Client: The target is a PIN domain nuclease from a Candidatus Pacearchaeota archaeon: MGIGIGTQNRKLCLDTSALIELYTDNEDIVDIVEKRDEICVTPITIFEFGKRKLPLVIIEDINKDHITLTLGYPEIILGLKIFKELVKKGDLINDNDILIGAICIANNVPLLTLNKKHFKKLERFGLKLV

The starting antibody Fv has heavy (HC) and light (LC) chains, each numbered sequentially: VH: EVQLVESGGGLVQPGGSLRLSCAASGFTILSYSMHWVRQAPGKGLEWVARISGFALKARYADSVKGRFTISADTSKNTAYLQMNSLRAEDTAVYYCSRRNLFNPSGLDVWGQGTLVTVSS VL: DIQMTQSPSSLSASVGDRVTITCRASQDISYNLAWYQQKPGKAPKLLIYSASSLQSGVPSRFSGSRSGTDFTLTISSLQPEDFATYYCQQSYDRPFTFGQGTKVEIK

Structure prediction before any mutation:
């Protein structure tokens, strides 16, 4: 039996840094995003981006135009496991970055970020970076 | 309802100028890039210019560089195309369209077009 | 400039036929290709973006595919409303060029 859709669904999740660059029309970031079938954001990403001085209608547009990945109990538990391991290793990163990473890992979606140094610490937990 | 409405087309002599407007309603241009695409009578589509609605970064086709200027007034939710030094080959229907900045797809909404005729 | 070469320039087909239109890019453009439908006196309408993603509200009989620099629009079973001119457009690099169009006419 063949594949029913003919093309592979290629999802990509954006953190706040990538979303900012997309909004400011960074050609390199735009090029990466255009190669994907679905663009995802997290609730953390939307909140962090929305703290900027910009009209809330832009936040509404982002939510309508992206798949917002959930932050539920499984993602929280994974985030806590990651936090505890990072504390043990002295590799602590921002709580929001841990939560964004946990959401991406739990949903098996690669992350696009300009802050690769921070998120590289999450690769050993299954995070895929673009 | 998401709409784009072009205006400002007309008859002009070679060397003349026109300013086209593209009024957007039902969405904010801040979340989009706005594009001008033209179609000469009986011919295909030709991309002309685009501007990002927030960053205001403009790009142009070589055939219009130096003569046309794309701009936007976000407070009026309107994009513009200033056309100077018009030539007979600029005769076309000019369409305005949009492309999503946050989920780049194609040009998903188009206006009805406005006719520009450059003739002596 | 990136040249987009469409073929055929026109075709005649009957309702129910499978129709294939091709677009070739002069260089690699990744998946940065869209397909549009235009009826006489009307603005173009987006059908396919990112080479193969179906625009919302477009019937599932339309599909797109990529093989290297060759892109294909397929209409699996032609309907009366599908008689129109079809254009591809690349958005890989400026200027964002269109193919010259393919007119699909009723046989």

Consultant: All structures and binding effects here are predictions and may be mistaken.

Client: What does LC serine 52 to tyrosine do?

Consultant: This CDR-L2 serine has no stable target contact. Predicted affinity is essentially unchanged, so the parent sequence, the best design so far, stays. The tyrosine and LC Tyr31 both meet target Thr7, apparently to little effect.

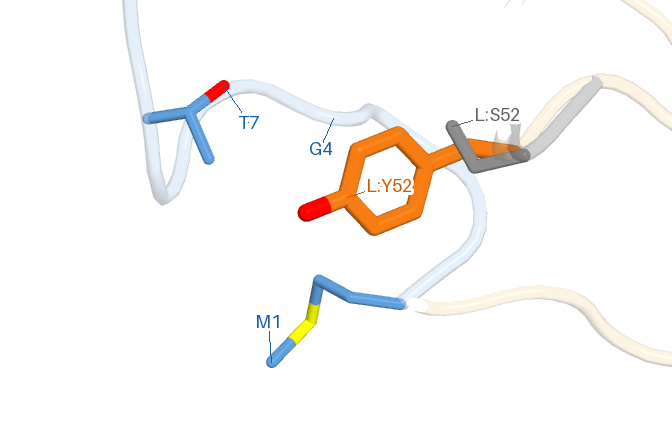
LC serine 52 (gray) to tyrosine (orange), with target Met1, Gly4 and Thr7 in blue. In every panel, a dashed line is a polar contact in that particular model; the text counts only contacts that most of the models share.

Client: What about HC threonine 28 to tryptophan, HC leucine 101 to arginine and LC serine 53 to arginine?

Consultant: HC Thr28 rests on target Val57, HC Leu101 grazes target Leu22, Tyr23 and Asp25, and LC Ser53 has no regular partner. The calculation strongly disfavors this mutant. No reliable pose emerges, and no single substitution can be blamed.

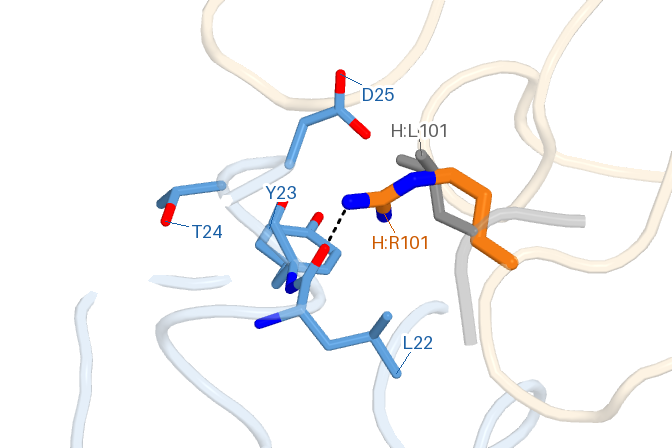
HC leucine 101 to arginine, near target Leu22, Tyr23 and Asp25.

Client: And HC threonine 28 to isoleucine, lysine 57 to threonine and arginine 59 to tyrosine?

Consultant: HC Thr28 touches target Val57. In CDR-H2, Lys57 hydrogen-bonds to the target backbone at Thr24 and Asp25, while Arg59 pairs with target Glu27. Predicted affinity decreases sharply. The pose is uncertain, but removing two positive charges beside acidic residues may contribute.

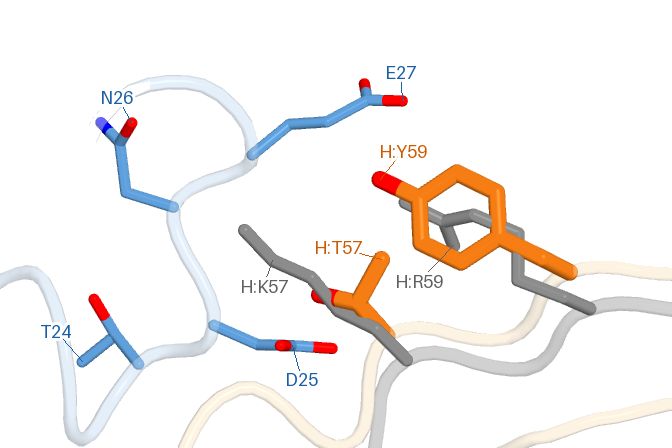
HC lysine 57 to threonine and arginine 59 to tyrosine, near target Thr24, Asp25 and Glu27.

Client: HC alanine 55 to valine?

Consultant: The alanine lies against target Thr24. Valine is predicted to diminish binding greatly. There is no trustworthy pose, though a branched side chain may simply lack room.

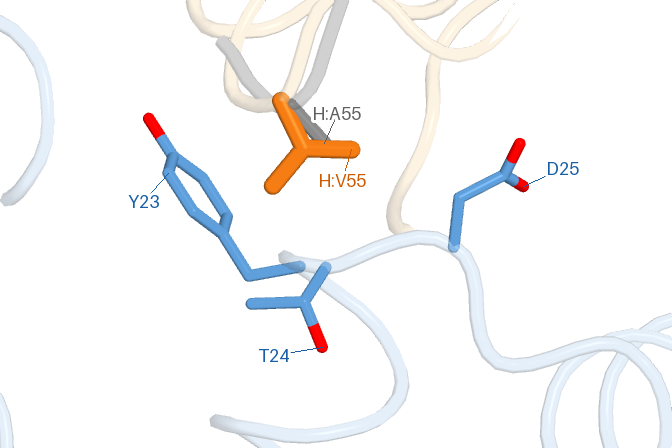
HC alanine 55 to valine, beside target Tyr23, Thr24 and Asp25.

Client: LC asparagine 32 to aspartate?

Consultant: This CDR-L1 asparagine brushes target Glu34 and Lys35. The mutant is strongly disfavored by the calculation. Aspartate keeps the same faint contacts, so repulsion from Glu34 is a plausible cause.

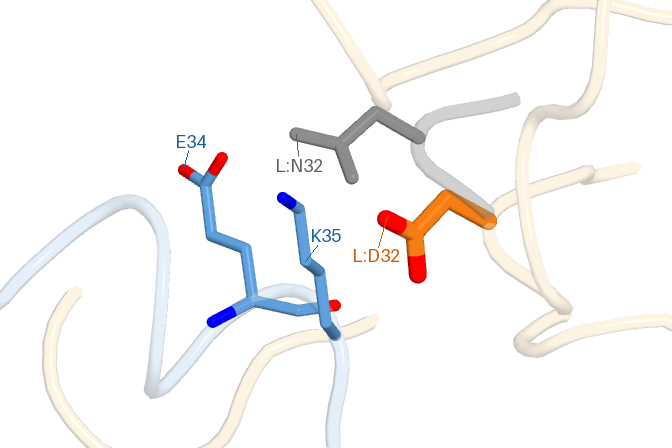
LC asparagine 32 to aspartate, beside target Glu34 and Lys35.

Client: How about LC asparagine 32 to glutamine?

Consultant: From the same starting contacts, predicted affinity holds level, and the parent sequence stays. Glutamine reaches target Glu34 as HC Pro104 loses it, and LC Tyr31 meets target Arg10. A neutral amide seems acceptable here.

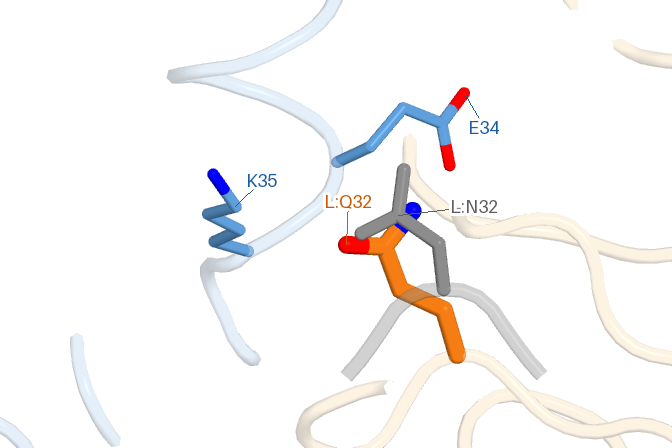
LC asparagine 32 to glutamine, beside target Glu34 and Lys35.

Client: LC tyrosine 92 to glutamine?

Consultant: This CDR-L3 tyrosine has no consistent target contact. Predicted affinity decreases. Glutamine skims target Glu34 and Lys35, while HC Arg99 settles against Glu34 and LC Tyr31 against target Arg10. These contacts do not explain the loss.

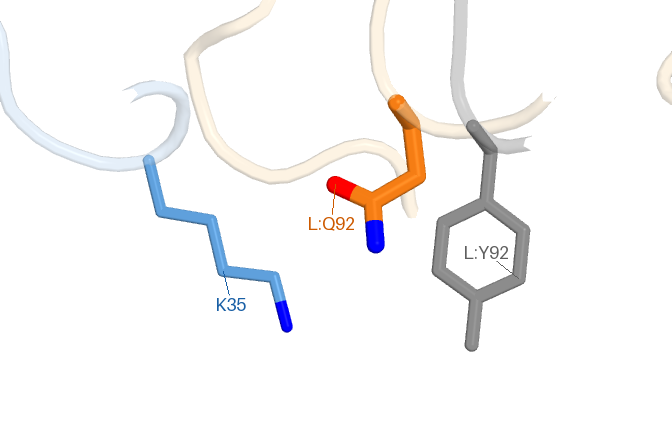
LC tyrosine 92 to glutamine, near target Lys35.

Client: HC asparagine 103 to glycine?

Consultant: This CDR-H3 asparagine hydrogen-bonds to the backbone of target Asp65. The calculation is indifferent, so the parent sequence remains. Glycine grazes target Val33 and Ile39, and HC Pro104 leaves target Glu34. The hydrogen bond appears dispensable.

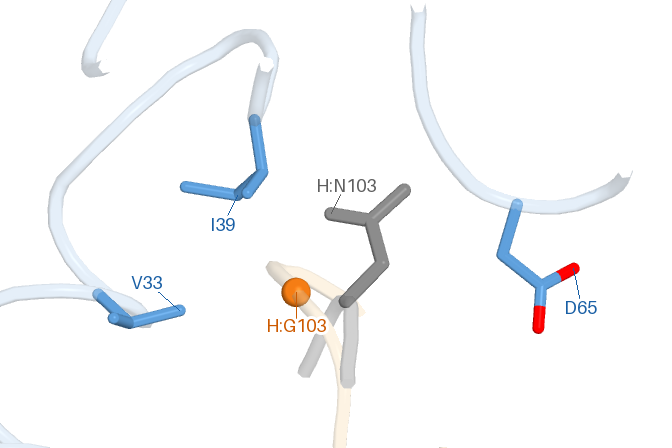
HC asparagine 103 to glycine, with target Val33, Ile39 and Asp65.

Client: HC lysine 57 to alanine?

Consultant: The lysine lies on target Asp25 and bonds to the backbone there and at Thr24. Alanine is predicted to diminish binding. It still touches Asp25, but the backbone bonds disappear, as does HC Ser52's bond to Asp25. A new salt bridge from HC Arg59 to Asp25 apparently cannot compensate.

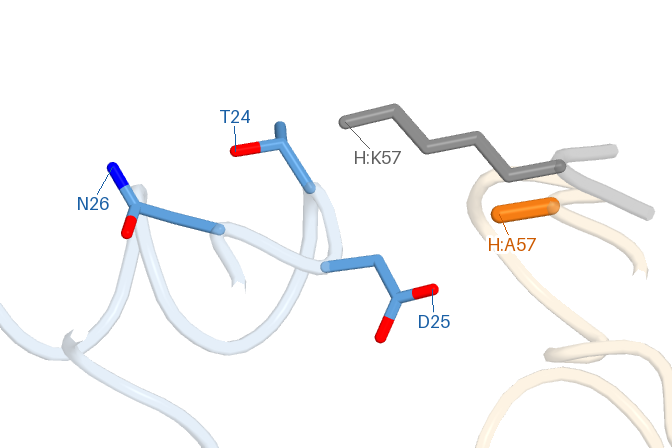
HC lysine 57 to alanine, beside target Thr24, Asp25 and Asn26.

Client: HC asparagine 103 to arginine?

Consultant: This again replaces the residue bonded to target Asp65. Predicted affinity increases, making this mutant the parent sequence. Arginine finds no lasting partner, so the benefit may be indirect: HC Ser31, HC Phe54 and LC Tyr31 gain contact with target Tyr23, Ile58 and Arg10, respectively.

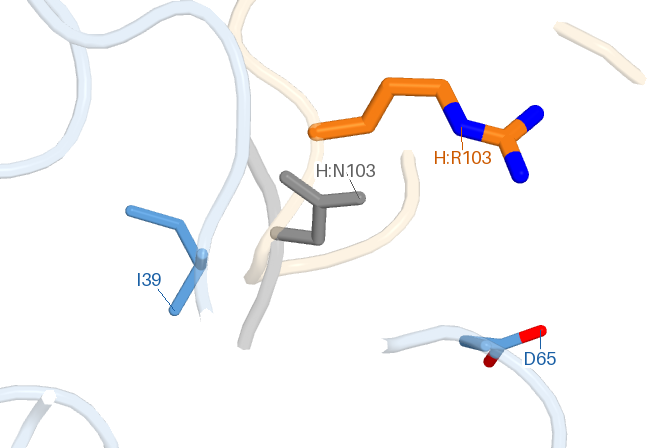
HC asparagine 103 to arginine, with target Ile39 and Asp65.

Client: What of HC serine 31 to arginine, HC proline 104 to arginine and LC tyrosine 31 to valine?

Consultant: The serine hydrogen-bonds to target Tyr23 and Asp61, the proline touches target Glu34 and Asp37, and the tyrosine lies against target Arg10. The calculation heavily disfavors the combination. HC Arg31 and Arg104 form salt bridges with target Asp65 and Asp37, respectively, but valine loses Arg10. Hydrophobic contacts with target Val57, Ile58 and Ile39 also vanish, perhaps outweighing the new charge pairs.

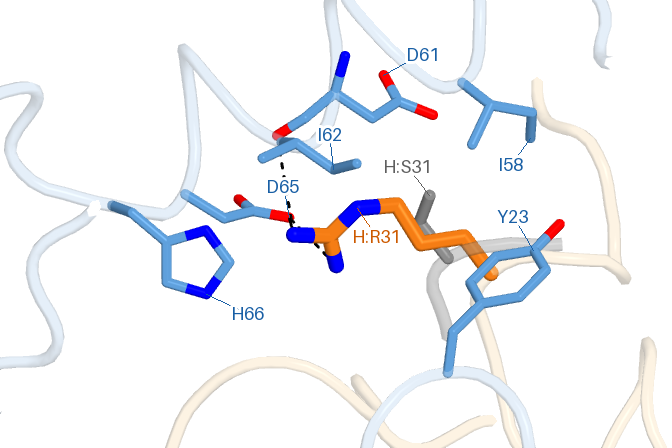
HC serine 31 to arginine, near target Tyr23, Asp61 and Asp65.

Client: LC serine 52 to threonine?

Consultant: The serine has no steady partner. Predicted affinity is about the same, and the substitution is not kept. Threonine also fails to engage the target, suggesting a peripheral position.

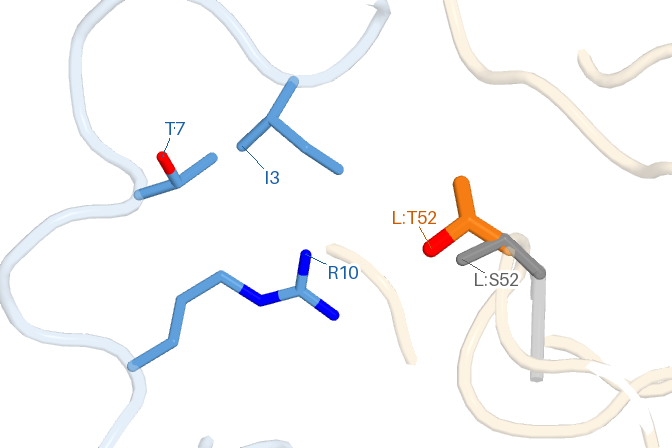
LC serine 52 to threonine, with target Ile3, Thr7 and Arg10.

Client: HC serine 33 to tyrosine?

Consultant: This CDR-H1 serine makes no persistent target contact. Tyrosine is predicted to boost binding and joins the parent sequence. It lightly touches target Leu22, Asp25, Val30 and Glu34, possibly filling a gap. HC Phe102 gains target Ile67, HC Arg59 replaces HC Ser52 in bonding to Asp25, and HC Ser31 loses target Tyr23.

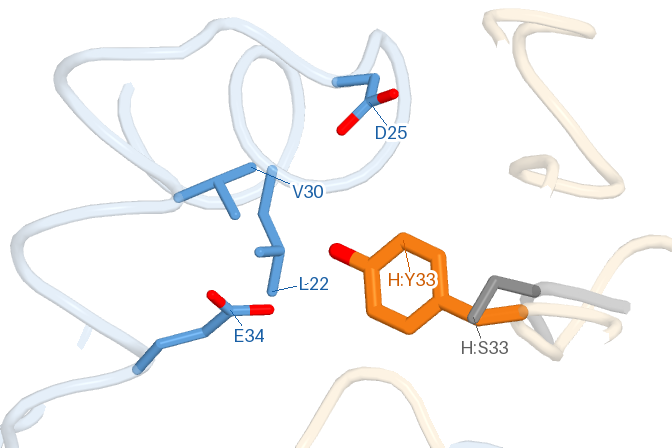
HC serine 33 to tyrosine, among target Leu22, Asp25, Val30 and Glu34.

Client: And HC arginine 99 to glutamine, HC leucine 101 to phenylalanine and LC serine 30 to aspartate?

Consultant: The arginine forms a salt bridge with target Glu34, the leucine sits on target Leu22 and Tyr23, and the serine grazes target Lys35. The calculation favors this mutant, which becomes the parent sequence. Glutamine hydrogen-bonds to Glu34, phenylalanine keeps leucine's partners, and aspartate pairs with target Arg10. Target Asp25 trades salt bridges with HC Arg50 and Arg59 for a hydrogen bond with HC Tyr33. The aromatic ring or new charge pair may help, but neither is tested alone.

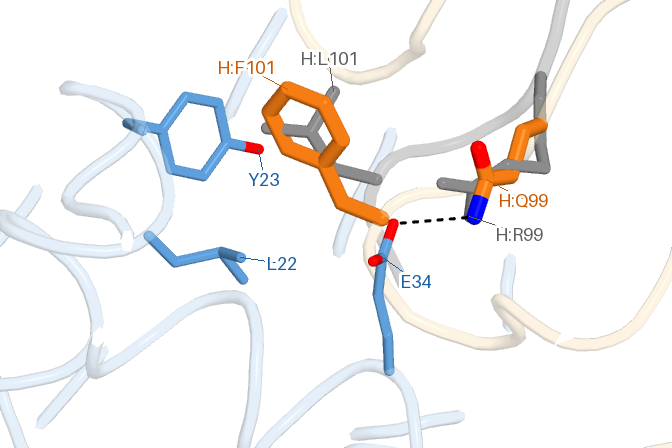
HC leucine 101 to phenylalanine and arginine 99 to glutamine, with target Leu22, Tyr23 and Glu34.

Client: LC arginine 94 to glycine?

Consultant: This CDR-L3 arginine forms salt bridges with target Glu27, Asp31 and Glu34. Predicted affinity decreases steeply. Glycine reaches none of them, and HC Arg59 also loses its bridge to Glu27. This acidic patch probably needs a positive partner.

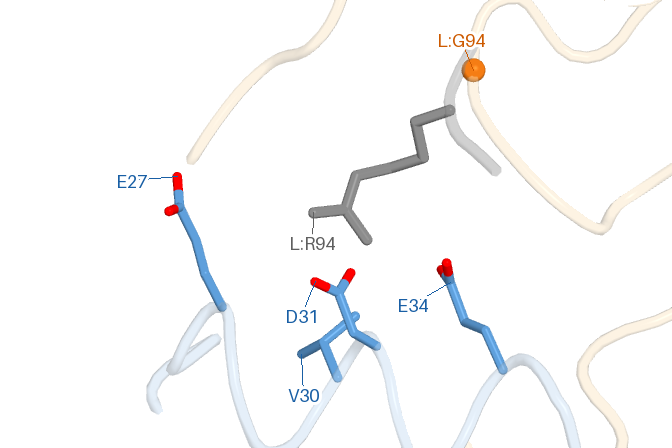
LC arginine 94 to glycine, facing target Glu27, Asp31 and Glu34.

Client: HC threonine 28 to valine, glutamine 99 to lysine and proline 104 to lysine?

Consultant: The threonine touches target Val57, and the other two engage target Glu34. Together, the substitutions are predicted to diminish binding greatly. Valine keeps Val57, HC Lys99 has no stable partner, and HC Lys104 bonds to the target backbone at Glu34 and Arg36. HC Phe102 loses its backbone bond to target Ile39. Removing the rigid proline might reshape CDR-H3, though its role is not isolated.

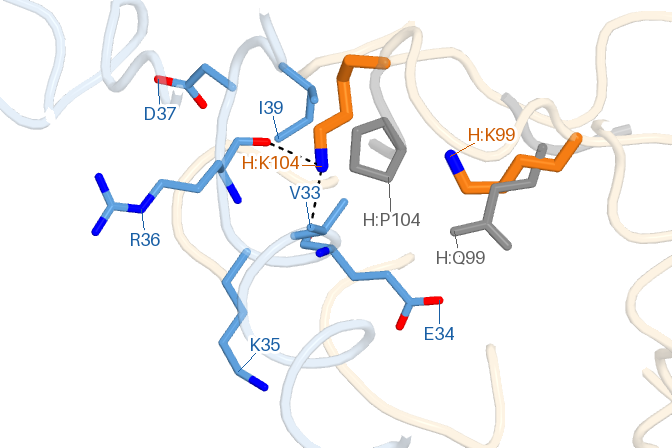
HC proline 104 to lysine and glutamine 99 to lysine, near target Glu34, Arg36 and Ile39.

Client: LC serine 50 to asparagine?

Consultant: This CDR-L2 serine hydrogen-bonds to target Asp37. Asparagine is strongly disfavored by the calculation. It only brushes Asp37, and hydrogen bonds elsewhere to target Glu34, Ile39 and Arg10 are lost, suggesting that the larger side chain disturbs a close fit.

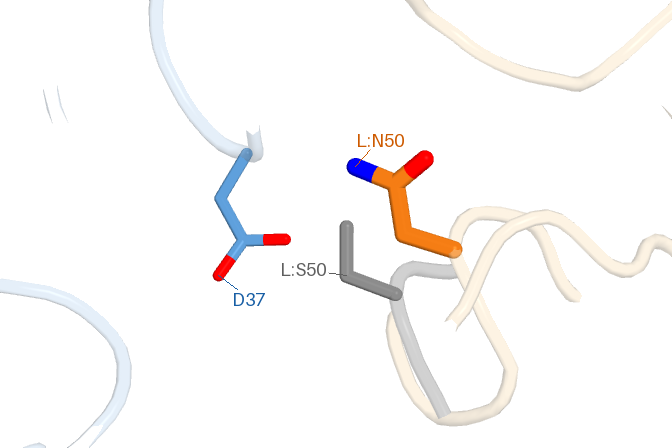
LC serine 50 to asparagine, beside target Asp37.

Client: Which design comes out best?

Consultant: It carries HC Tyr33, Gln99, Phe101 and Arg103 with LC Asp30. Its interface is confidently modelled, and the calculation strongly favors it over the start: VH: EVQLVESGGGLVQPGGSLRLSCAASGFTILSYYMHWVRQAPGKGLEWVARISGFALKARYADSVKGRFTISADTSKNTAYLQMNSLRAEDTAVYYCSRQNFFRPSGLDVWGQGTLVTVSS VL: DIQMTQSPSSLSASVGDRVTITCRASQDIDYNLAWYQQKPGKAPKLLIYSASSLQSGVPSRFSGSRSGTDFTLTISSLQPEDFATYYCQQSYDRPFTFGQGTKVEIK

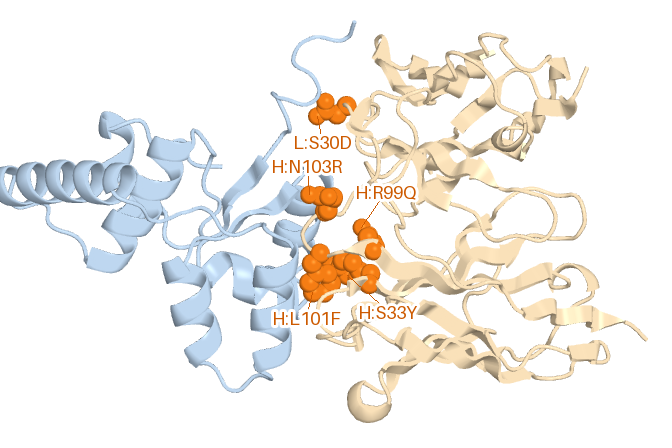
The final complex, with the target pale blue, the binder pale orange and substituted side chains as orange spheres.

Client: What does this target want from a binder?

Consultant: The predictions favor aromatic side chains at HC 54, 101 and 102, covering a hydrophobic patch that includes target Leu19, Leu22, Tyr23, Ile39 and Ile58. Beside it, they favor well-placed positive residues: LC Arg94 against target Glu27, Asp31 and Glu34, HC Arg59 at Glu27, and HC Lys57 at the target backbone of Thor24 and Asp25. They also prefer tyrosine at HC 33 and, for less obvious reasons, arginine at HC 103. HC Gln99, HC Phe101 and LC Asp30 are supported only as a group.

They favor keeping HC Ala55 and LC Ser50 small, LC 32 neutral, LC Tyr92 in place and, tentatively, HC Pro104. Avoid adding positive charge indiscriminately: even on this acidic surface, new salt bridges may not repay lost packing.